# Nanobody design against a HigA antitoxin

The target is a bacterial addiction module antidote protein of the HigA family, or possibly one domain of it. The binding site spans helical surfaces and the N-terminal loop.

Target sequence: MDIYNPCHPGEILREEYLKPLGLSVTEAALKLGITRKTLSAIINERSGISPVMALKPAKAFNTTPDLWTGMQSQYDLWQAKQTTKLDDVQIMYG

Starting nanobody: QVQLVESGGGLVQVGGSLRLSCVVSGSDFRLKPIGWYRQAPGKRREMVADILGSRYIRYAGSVKGRFTISRDNAKKTSYLQMNNVKPEDTGVYYCRLESSRSYWGQGTQVTVSS

Modelled complex:
């Protein structure tokens, strides 16, 4: 799967869930069972979403946890592709 | 009962355009990602595009710049505008609604002729 330039999951949480639902950071953090500092770090894209964290918006917004872990994985892969040289890696199959 | 019905498939010439539609019934639609996947004979199903809102719009690298995904929440419908189609775009196109689980349509055939 080769997703072009995916968004950070924190942007998606902020822009596609919190804002349309009219939730403040304080209110959302309380309802997610996390600190305001933790939520702020995620939605300002300073921290990613761990598998444990992914369970929380999955429950709160009726999604699969895979939505959140998938977004994080795609984001990290894209970032790695932009900066990683593979010249020293040899094809061994295919 | 959740149902997804794709339409708009058919035969299209290389370089041409086609628009697919996916109508969702039996579920709320807002705040649920909806996407398009495709499968060519003998290959695994691959993601083409998905959308939640203005910030969550994703494309496979192979279709970026040629395909446009959109949604109309009032009609519970997603659209896939396919422009400048290539032979490798041939396949069955499925829509997928992401809720507490994935829901799939039955698919619509797209055939790109040279």
């Amino acid at each position: 799967m080769d997703i072009y330039n995916p968004c950070h999951p924190g942007e998606i949480l902020r822009e596609e869930y919190l804002k349309p639902l009219g939730l403040s950071v304080t209110e959302a953090a309380l309802k997610l069972g996390i600190t305001r500092k933790t939520l702020s770090a995620i939605i300002n894209e300073r921290s990613g979403i761990s598998p444990v964290m992914a369970l929380k918006p999955a429950k709160a917004f009726n999604t699969t946890p895979d939505l959140w872990t998938g977004m994080q994985s795609q984001y990290d892969l894209w970032q790695a592709k932009q900066t990683t040289k593979l010249d020293d890696v040899q094809i061994m199959y295919g | 009962q959740v149902q997804l019905v794709e339409s708009g498939g058919g035969l299209v010439q290389v370089g041409g355009s086609l628009r697919l539609s996916c109508v969702v019934s039996g579920s709320d639609f807002r705040l649920k990602p909806i996407g398009w996947y495709r499968q060519a004979p003998g290959k695994r199903r691959e993601m083409v595009a998905d959308i939640l809102g203005s910030r969550y719009i994703r494309y496979a690298g192979s279709v970026k710049g040629r395909f446009t995904i959109s949604r109309d929440n009032a009609k519970k419908t997603s659209y896939l505008q396919m422009n400048n189609v290539k032979p490798e775009d041939t396949g069955v196109y499925y829509c997928r609604l992401e809720s507490s689980r994935s829901y799939w349509g039955q698919g619509t055939q797209v055939t790109v002729s040279s």

The site includes acidic target residues E11, E15 and E16, and nonpolar groups from I3, I12, Y17, L21, L67 and M71. Numbering is sequential along each chain, not an antibody scheme, and all mutations are in the binder. Every structure and binding effect here is computed, and none is measured.

## 1. L52Y and R58E

In the starting design, the current lead, CDR2 residue L52 packs against target E16 and Y17, and R58 against target I3. Mutating both is predicted to impair binding. No reliable pose emerges, so added bulk and charge reversal are only possible causes.

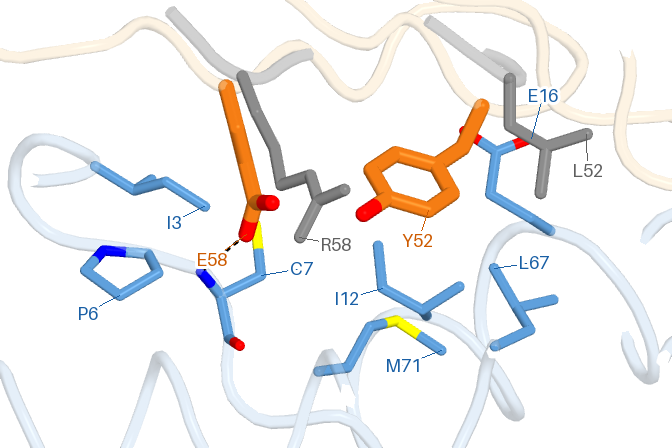
L52Y and R58E near target I3, I12 and E16, with old side chains gray, new ones orange and target residues blue. Throughout, dashed lines are the polar contacts of just the one model drawn; the text goes by what most predictions agree on, which may be fewer bonds.

## 2. Y56I and R58T

CDR2's Y56 lies against target I12, E16, L67 and M71, while R58 meets I3. The predicted effect is strongly negative, and the pose is uncertain. The shorter, branched replacements may fail to reach these surfaces.

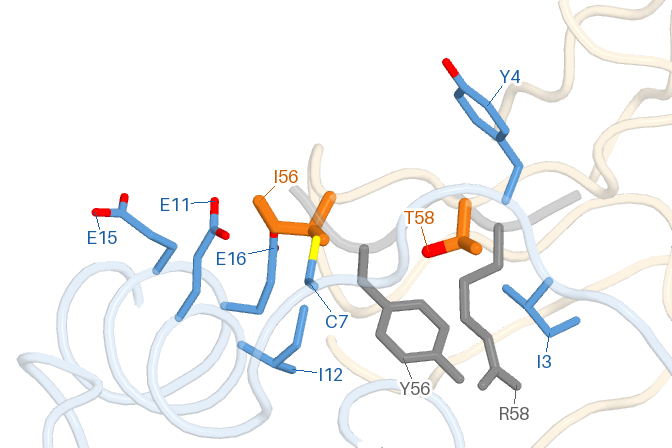
Y56I and R58T beside target I3, I12 and E16.

## 3. L31W, S54R and R55L

L31 in CDR1 touches target L21 and bonds through its backbone to Y17. CDR2's S54 and R55 make backbone hydrogen bonds to target E16, and R55 forms salt bridges with E11 and E15 while sitting near the like-charged R14.

The combination is predicted to boost binding and becomes the current lead. W31 spreads over target Y17, P20 and L21, R54 takes up a salt bridge with E15, and L55 packs on E11 and E15. Broader packing and relief of the charge repulsion probably outweigh a few hydrogen bonds lost elsewhere, though no mutation is isolated.

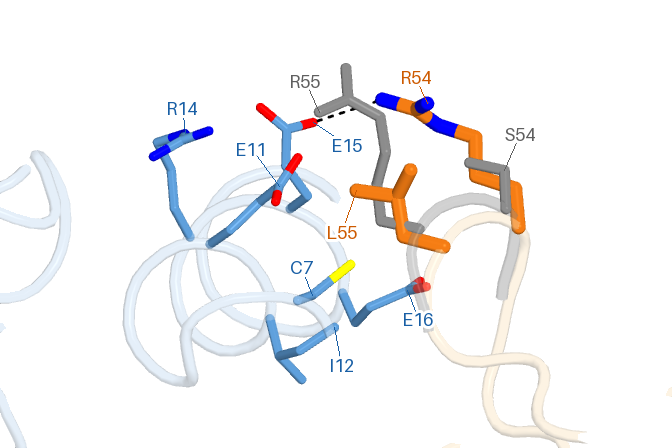
R55L and S54R near target E11, R14, E15 and E16.

## 4. W31M and Y56F

W31 covers target Y17, P20 and L21, and Y56 contacts I12, L67 and M71. The modelled interaction gets weaker. M31 touches only P20, while F56 leaves L67 and M71 for the target's C7, E11, I12, E15 and E16. Reduced nonpolar coverage is a plausible cause.

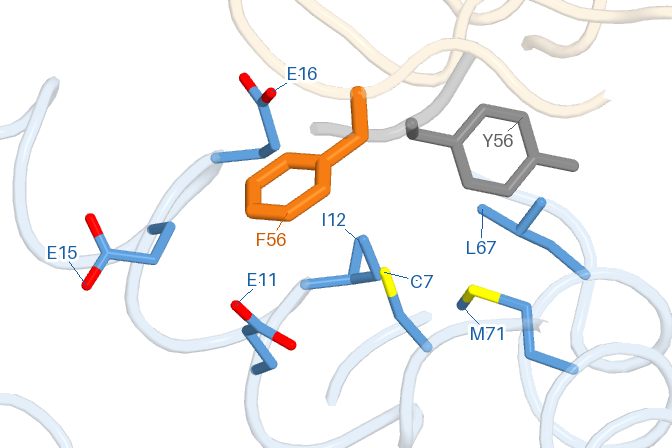
Y56F among target I12, E16, L67 and M71.

## 5. P33V, R54Y and S100Y

P33 in CDR1 rests on target L67, R54 pairs with E15, and CDR3's S100 shares a backbone hydrogen bond with N62. These mutations are predicted to diminish binding sharply. V33 still reaches L67, but Y54 cannot form the salt bridge and Y100 only grazes target N62, T63 and T64. The lost polar links may explain the drop.

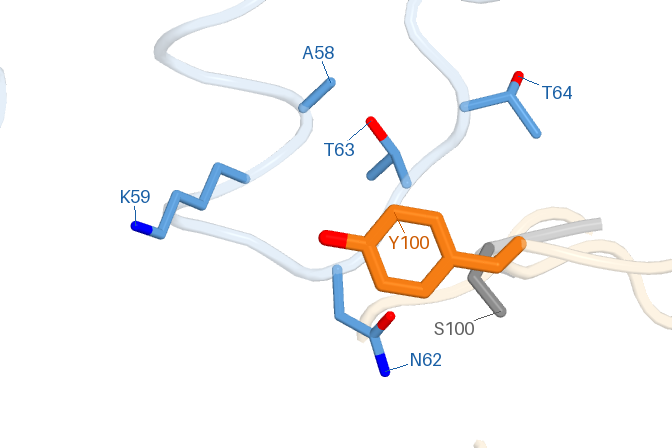
S100Y beside target N62, T63 and T64.

## 6. R30I and L55A

R30 in CDR1 brushes target P20, and L55 packs against E11 and E15. The predicted effect is negative. I30 finds no lasting contact, A55 keeps only its backbone bond to target E16, and binder W31 loses Y17. Alanine is probably too small to cover the helix.

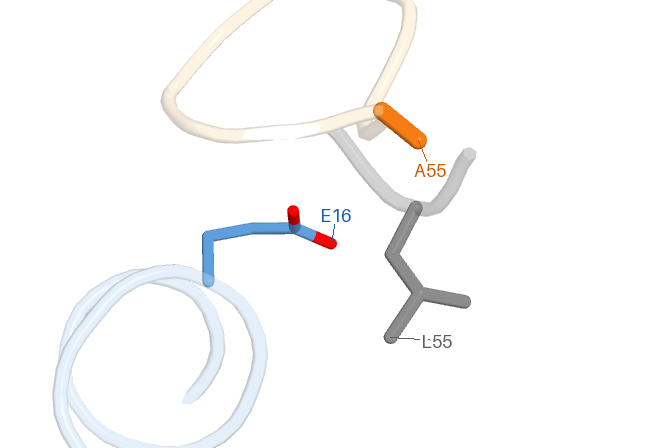
L55A near target E16, with the old binder laid onto the new pose.

## 7. Y56F, Y59I and R101F

Y56 packs on target I12, L67 and M71, whereas Y59 in CDR2 and R101 in CDR3 only skim I3 and T64, respectively. This design is predicted to impair binding. F56 retains the tyrosine's contacts, I59 stays peripheral, and F101 has no stable partner. The contacts offer no clear explanation.

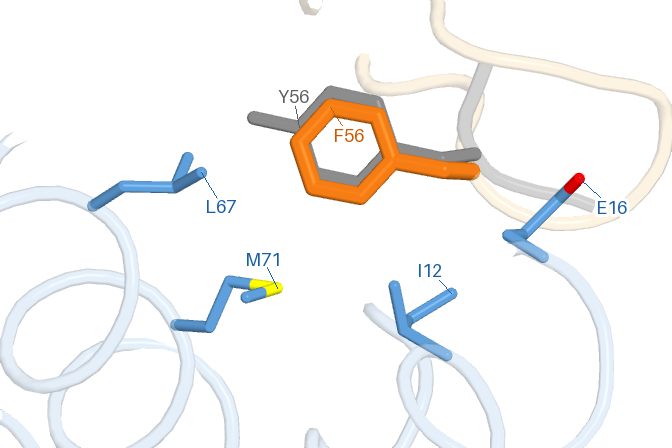
Y56F against target I12, E16, L67 and M71.

## 8. L52N and S100W

L52 sits against target E16 and Y17, and S100 bonds to the backbone of N62. The modelled interaction gets much weaker, with no dependable pose. A polar amide may suit the leucine's site poorly, or tryptophan may crowd CDR3.

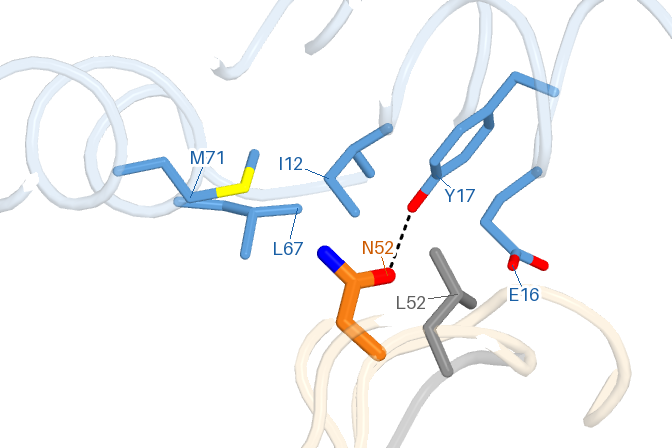
L52N near target E16, Y17 and L67.

## 9. P33F and Y56L

P33 and Y56 both touch target L67, and Y56 also reaches I12 and M71. A large loss of binding is predicted. The pose is unresolved, but trading a compact proline for a bulky ring while removing the neighbouring aromatic could spoil the fit around L67.

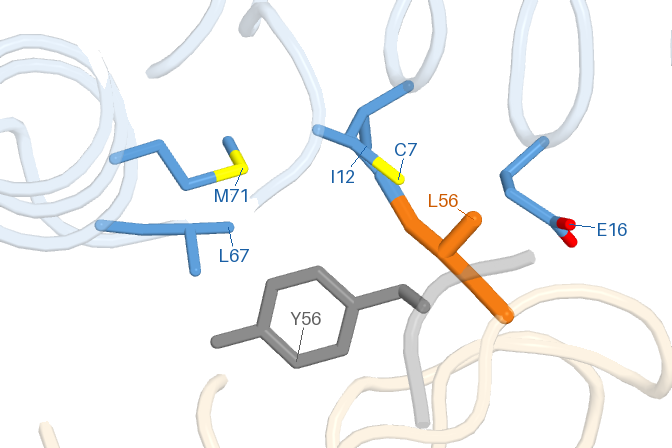
Y56L near target I12, L67 and M71.

## 10. R30S, L52F and S99I

R30 hardly touches target P20, L52 packs on E16 and Y17, and CDR3's S99 hydrogen-bonds to the backbones of N62 and T64. The predicted effect is strongly negative. Without a trustworthy pose, the loss cannot be traced to any one mutation.

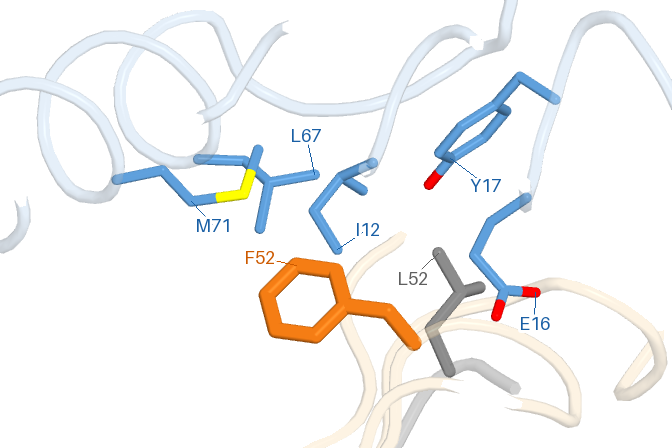
L52F beside target I12, E16 and Y17.

## 11. K32Q and E98N

K32 in CDR1 leans on target N62, while E98 in CDR3 hydrogen-bonds to T64 and touches L67. The pair is predicted to improve binding and is carried forward as the current lead.

Q32 bonds to the backbones of target F61 and N62, and N98 to both the backbone and side chain of T64. Neutral amides can donate and accept hydrogen bonds without burying a charge, which probably suits this stretch.

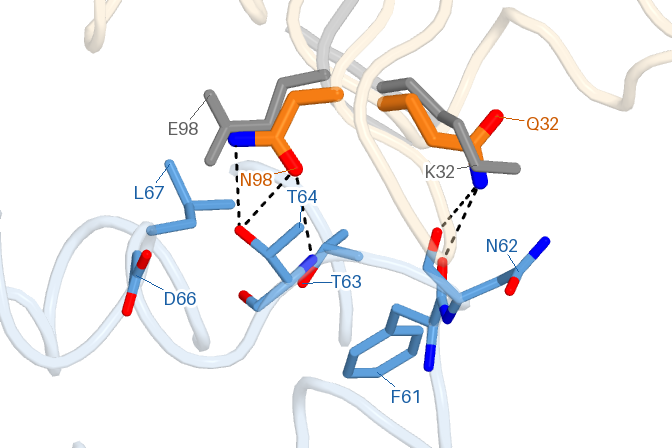
E98N and K32Q near target F61, N62, T64 and L67.

## 12. L55T and S99L

L55 now packs on target C7, E11, E15 and E16, and S99 hydrogen-bonds with N62 and T64. The modelled interaction gets far weaker, and the pose shifts. T55 adds a hydrogen bond to E16 but gives up the packing, L99 scarcely meets N62, and binder W31 loses target Y17. One new bond seems a poor exchange for so much contact.

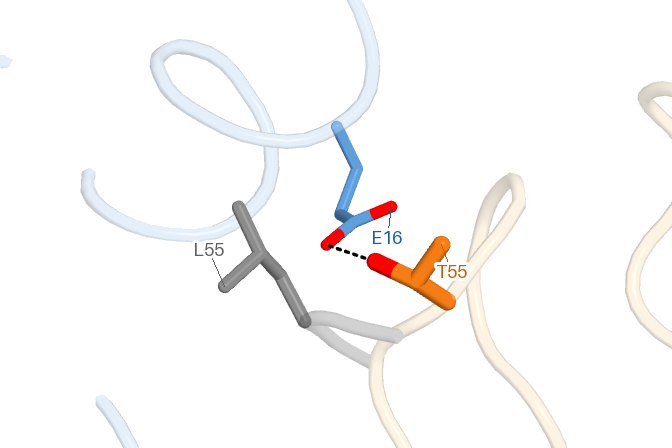
L55T beside target E16, with the old binder laid onto the new pose.

## 13. W31R, P33Q and N98R

W31 covers target Y17, P20 and L21, P33 touches L67, and N98 bonds to T64. The mutations are predicted to diminish binding greatly. No credible pose results, although putting charged or polar groups against nonpolar surfaces is a likely liability.

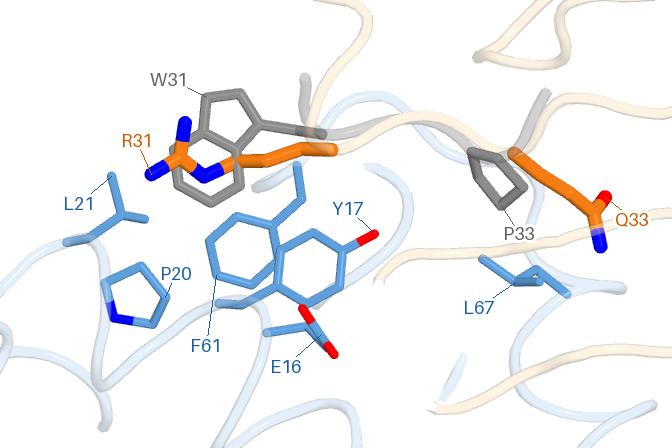
W31R and P33Q near target Y17, P20, L21 and L67.

## 14. L55Q and S99T

L55 spans target C7, E11, E15 and E16, while S99 bonds to N62 and T64. Here the predicted effect is heavily negative. Q55 packs only on E15 and E16, and T99 keeps just the backbone bond to T64. Both positions appear to give up contacts with nothing in return.

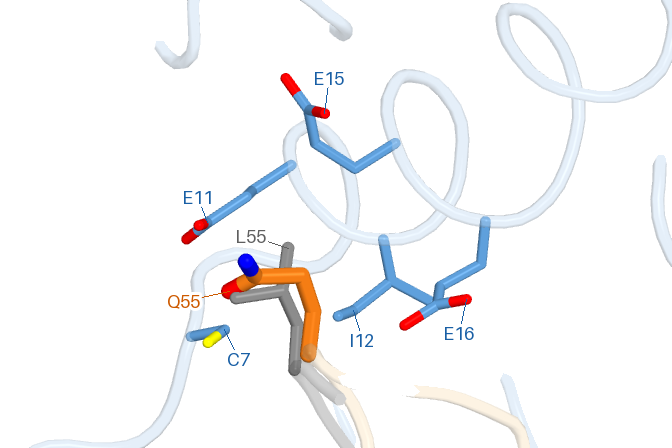
L55Q near target E11, E15 and E16.

## 15. L55I and S99Y

The residues replaced are again L55, on target C7, E11, E15 and E16, and S99, bonded to N62 and T64. The modelled interaction gets stronger, making this design the current lead.

I55 packs on target E11, E15, E16 and the nonpolar I12, and binder G53 and Y56 regain backbone bonds to E16. Y99 gives up the serine's hydrogen bonds and packs against N62. A better-seated CDR2, the new ring contact, or both may account for the gain.

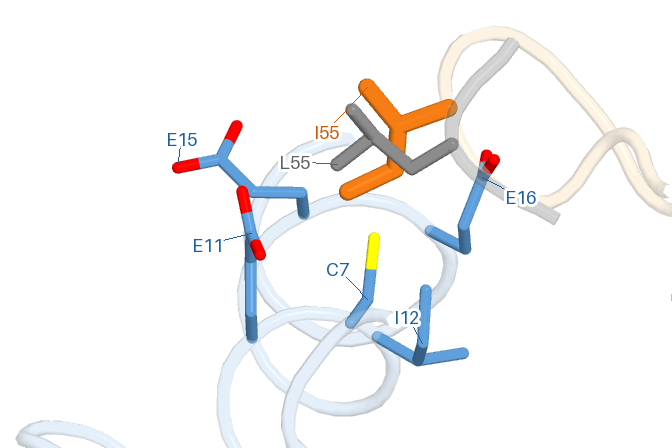
L55I among target E11, I12, E15 and E16.

## 16. L52S and Y56L

L52 contacts target E16 and Y17, and Y56 contacts I12, L67 and M71. This pair is predicted to impair binding severely. The pose is unreliable, but shrinking both side chains could hollow out the middle of the interface.

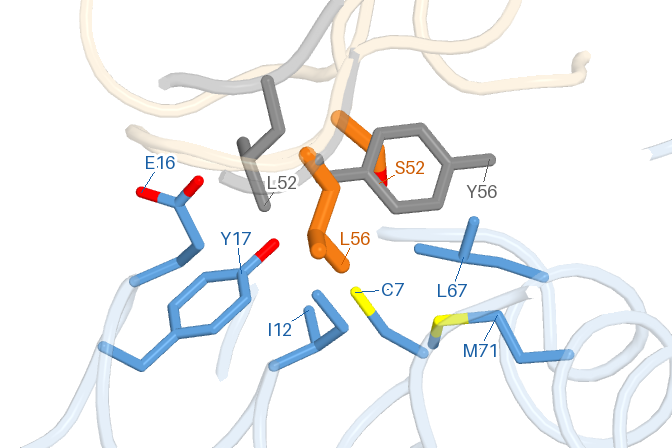
Y56L and L52S near target I12, Y17, L67 and M71, with the variant laid onto the earlier design's pose.

## 17. L52Y and G53Q

L52 packs on target E16 and Y17, and its CDR2 neighbour G53 makes a backbone bond to E16. Predicted binding falls steeply. Y52 reaches I12, E16, L67 and M71 but leaves Y17, and Q53 adds packing on E16. Meanwhile, binder W31 loses target Y17 and I55 loses I12, suggesting that the added bulk displaces neighbouring contacts.

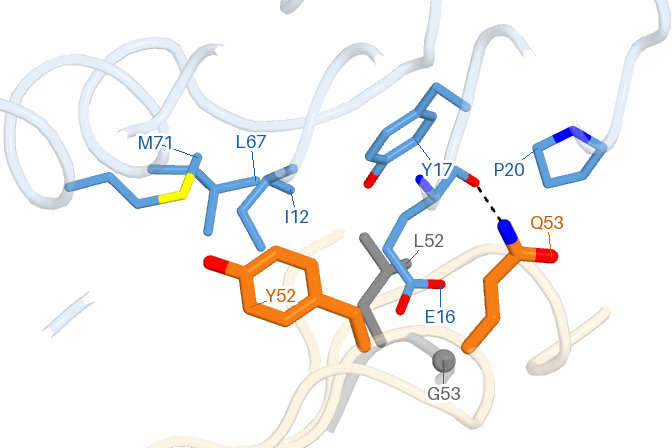
L52Y and G53Q near target I12, E16, Y17 and L67.

## What the target wants from a binder

Design 15 is the best overall, carrying L31W, K32Q, S54R, R55I, E98N and S99Y. It has a confidently modelled interface and is predicted to bind far better than the start.

Final sequence: QVQLVESGGGLVQVGGSLRLSCVVSGSDFRWQPIGWYRQAPGKRREMVADILGRIYIRYAGSVKGRFTISRDNAKKTSYLQMNNVKPEDTGVYYCRLNYSRSYWGQGTQVTVSS

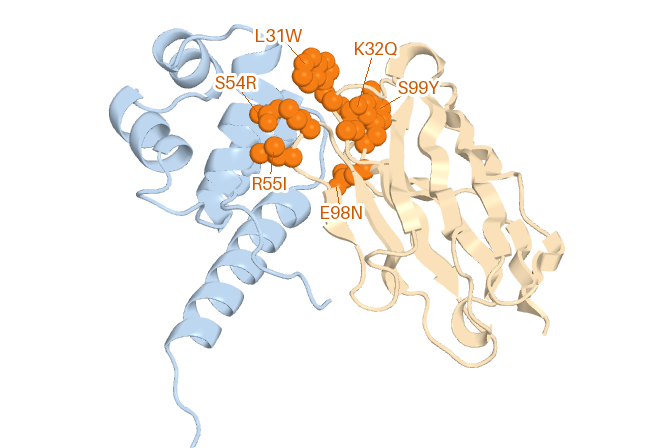
The final complex, with the target pale blue, the binder pale orange and side chains that differ from the start as orange spheres.

Mutations always came in groups, so preferences at single positions are inferences. In CDR2, the predictions favor backbone hydrogen bonds from positions 53 to 56 to target E16, with arginine at 54 facing E15 and isoleucine or leucine at 55 lying along the helix. They also favor keeping L52 against target E16 and Y17, and Y56 against I12, L67 and M71, since every design replacing either fares worse.

In CDR1, the predictions favor tryptophan at 31 over target Y17, P20 and L21, and compact proline at 33 on L67. Along target F61 to T64, they favor neutral amides at binder positions 32 and 98 and serine at 100. Position 99 accommodates serine or tyrosine.

The predictions weigh against changing the size of residue 52, removing the ring at 56, placing small or polar side chains at 55, adding bulk at 100, and putting charge against the nonpolar patch beneath W31.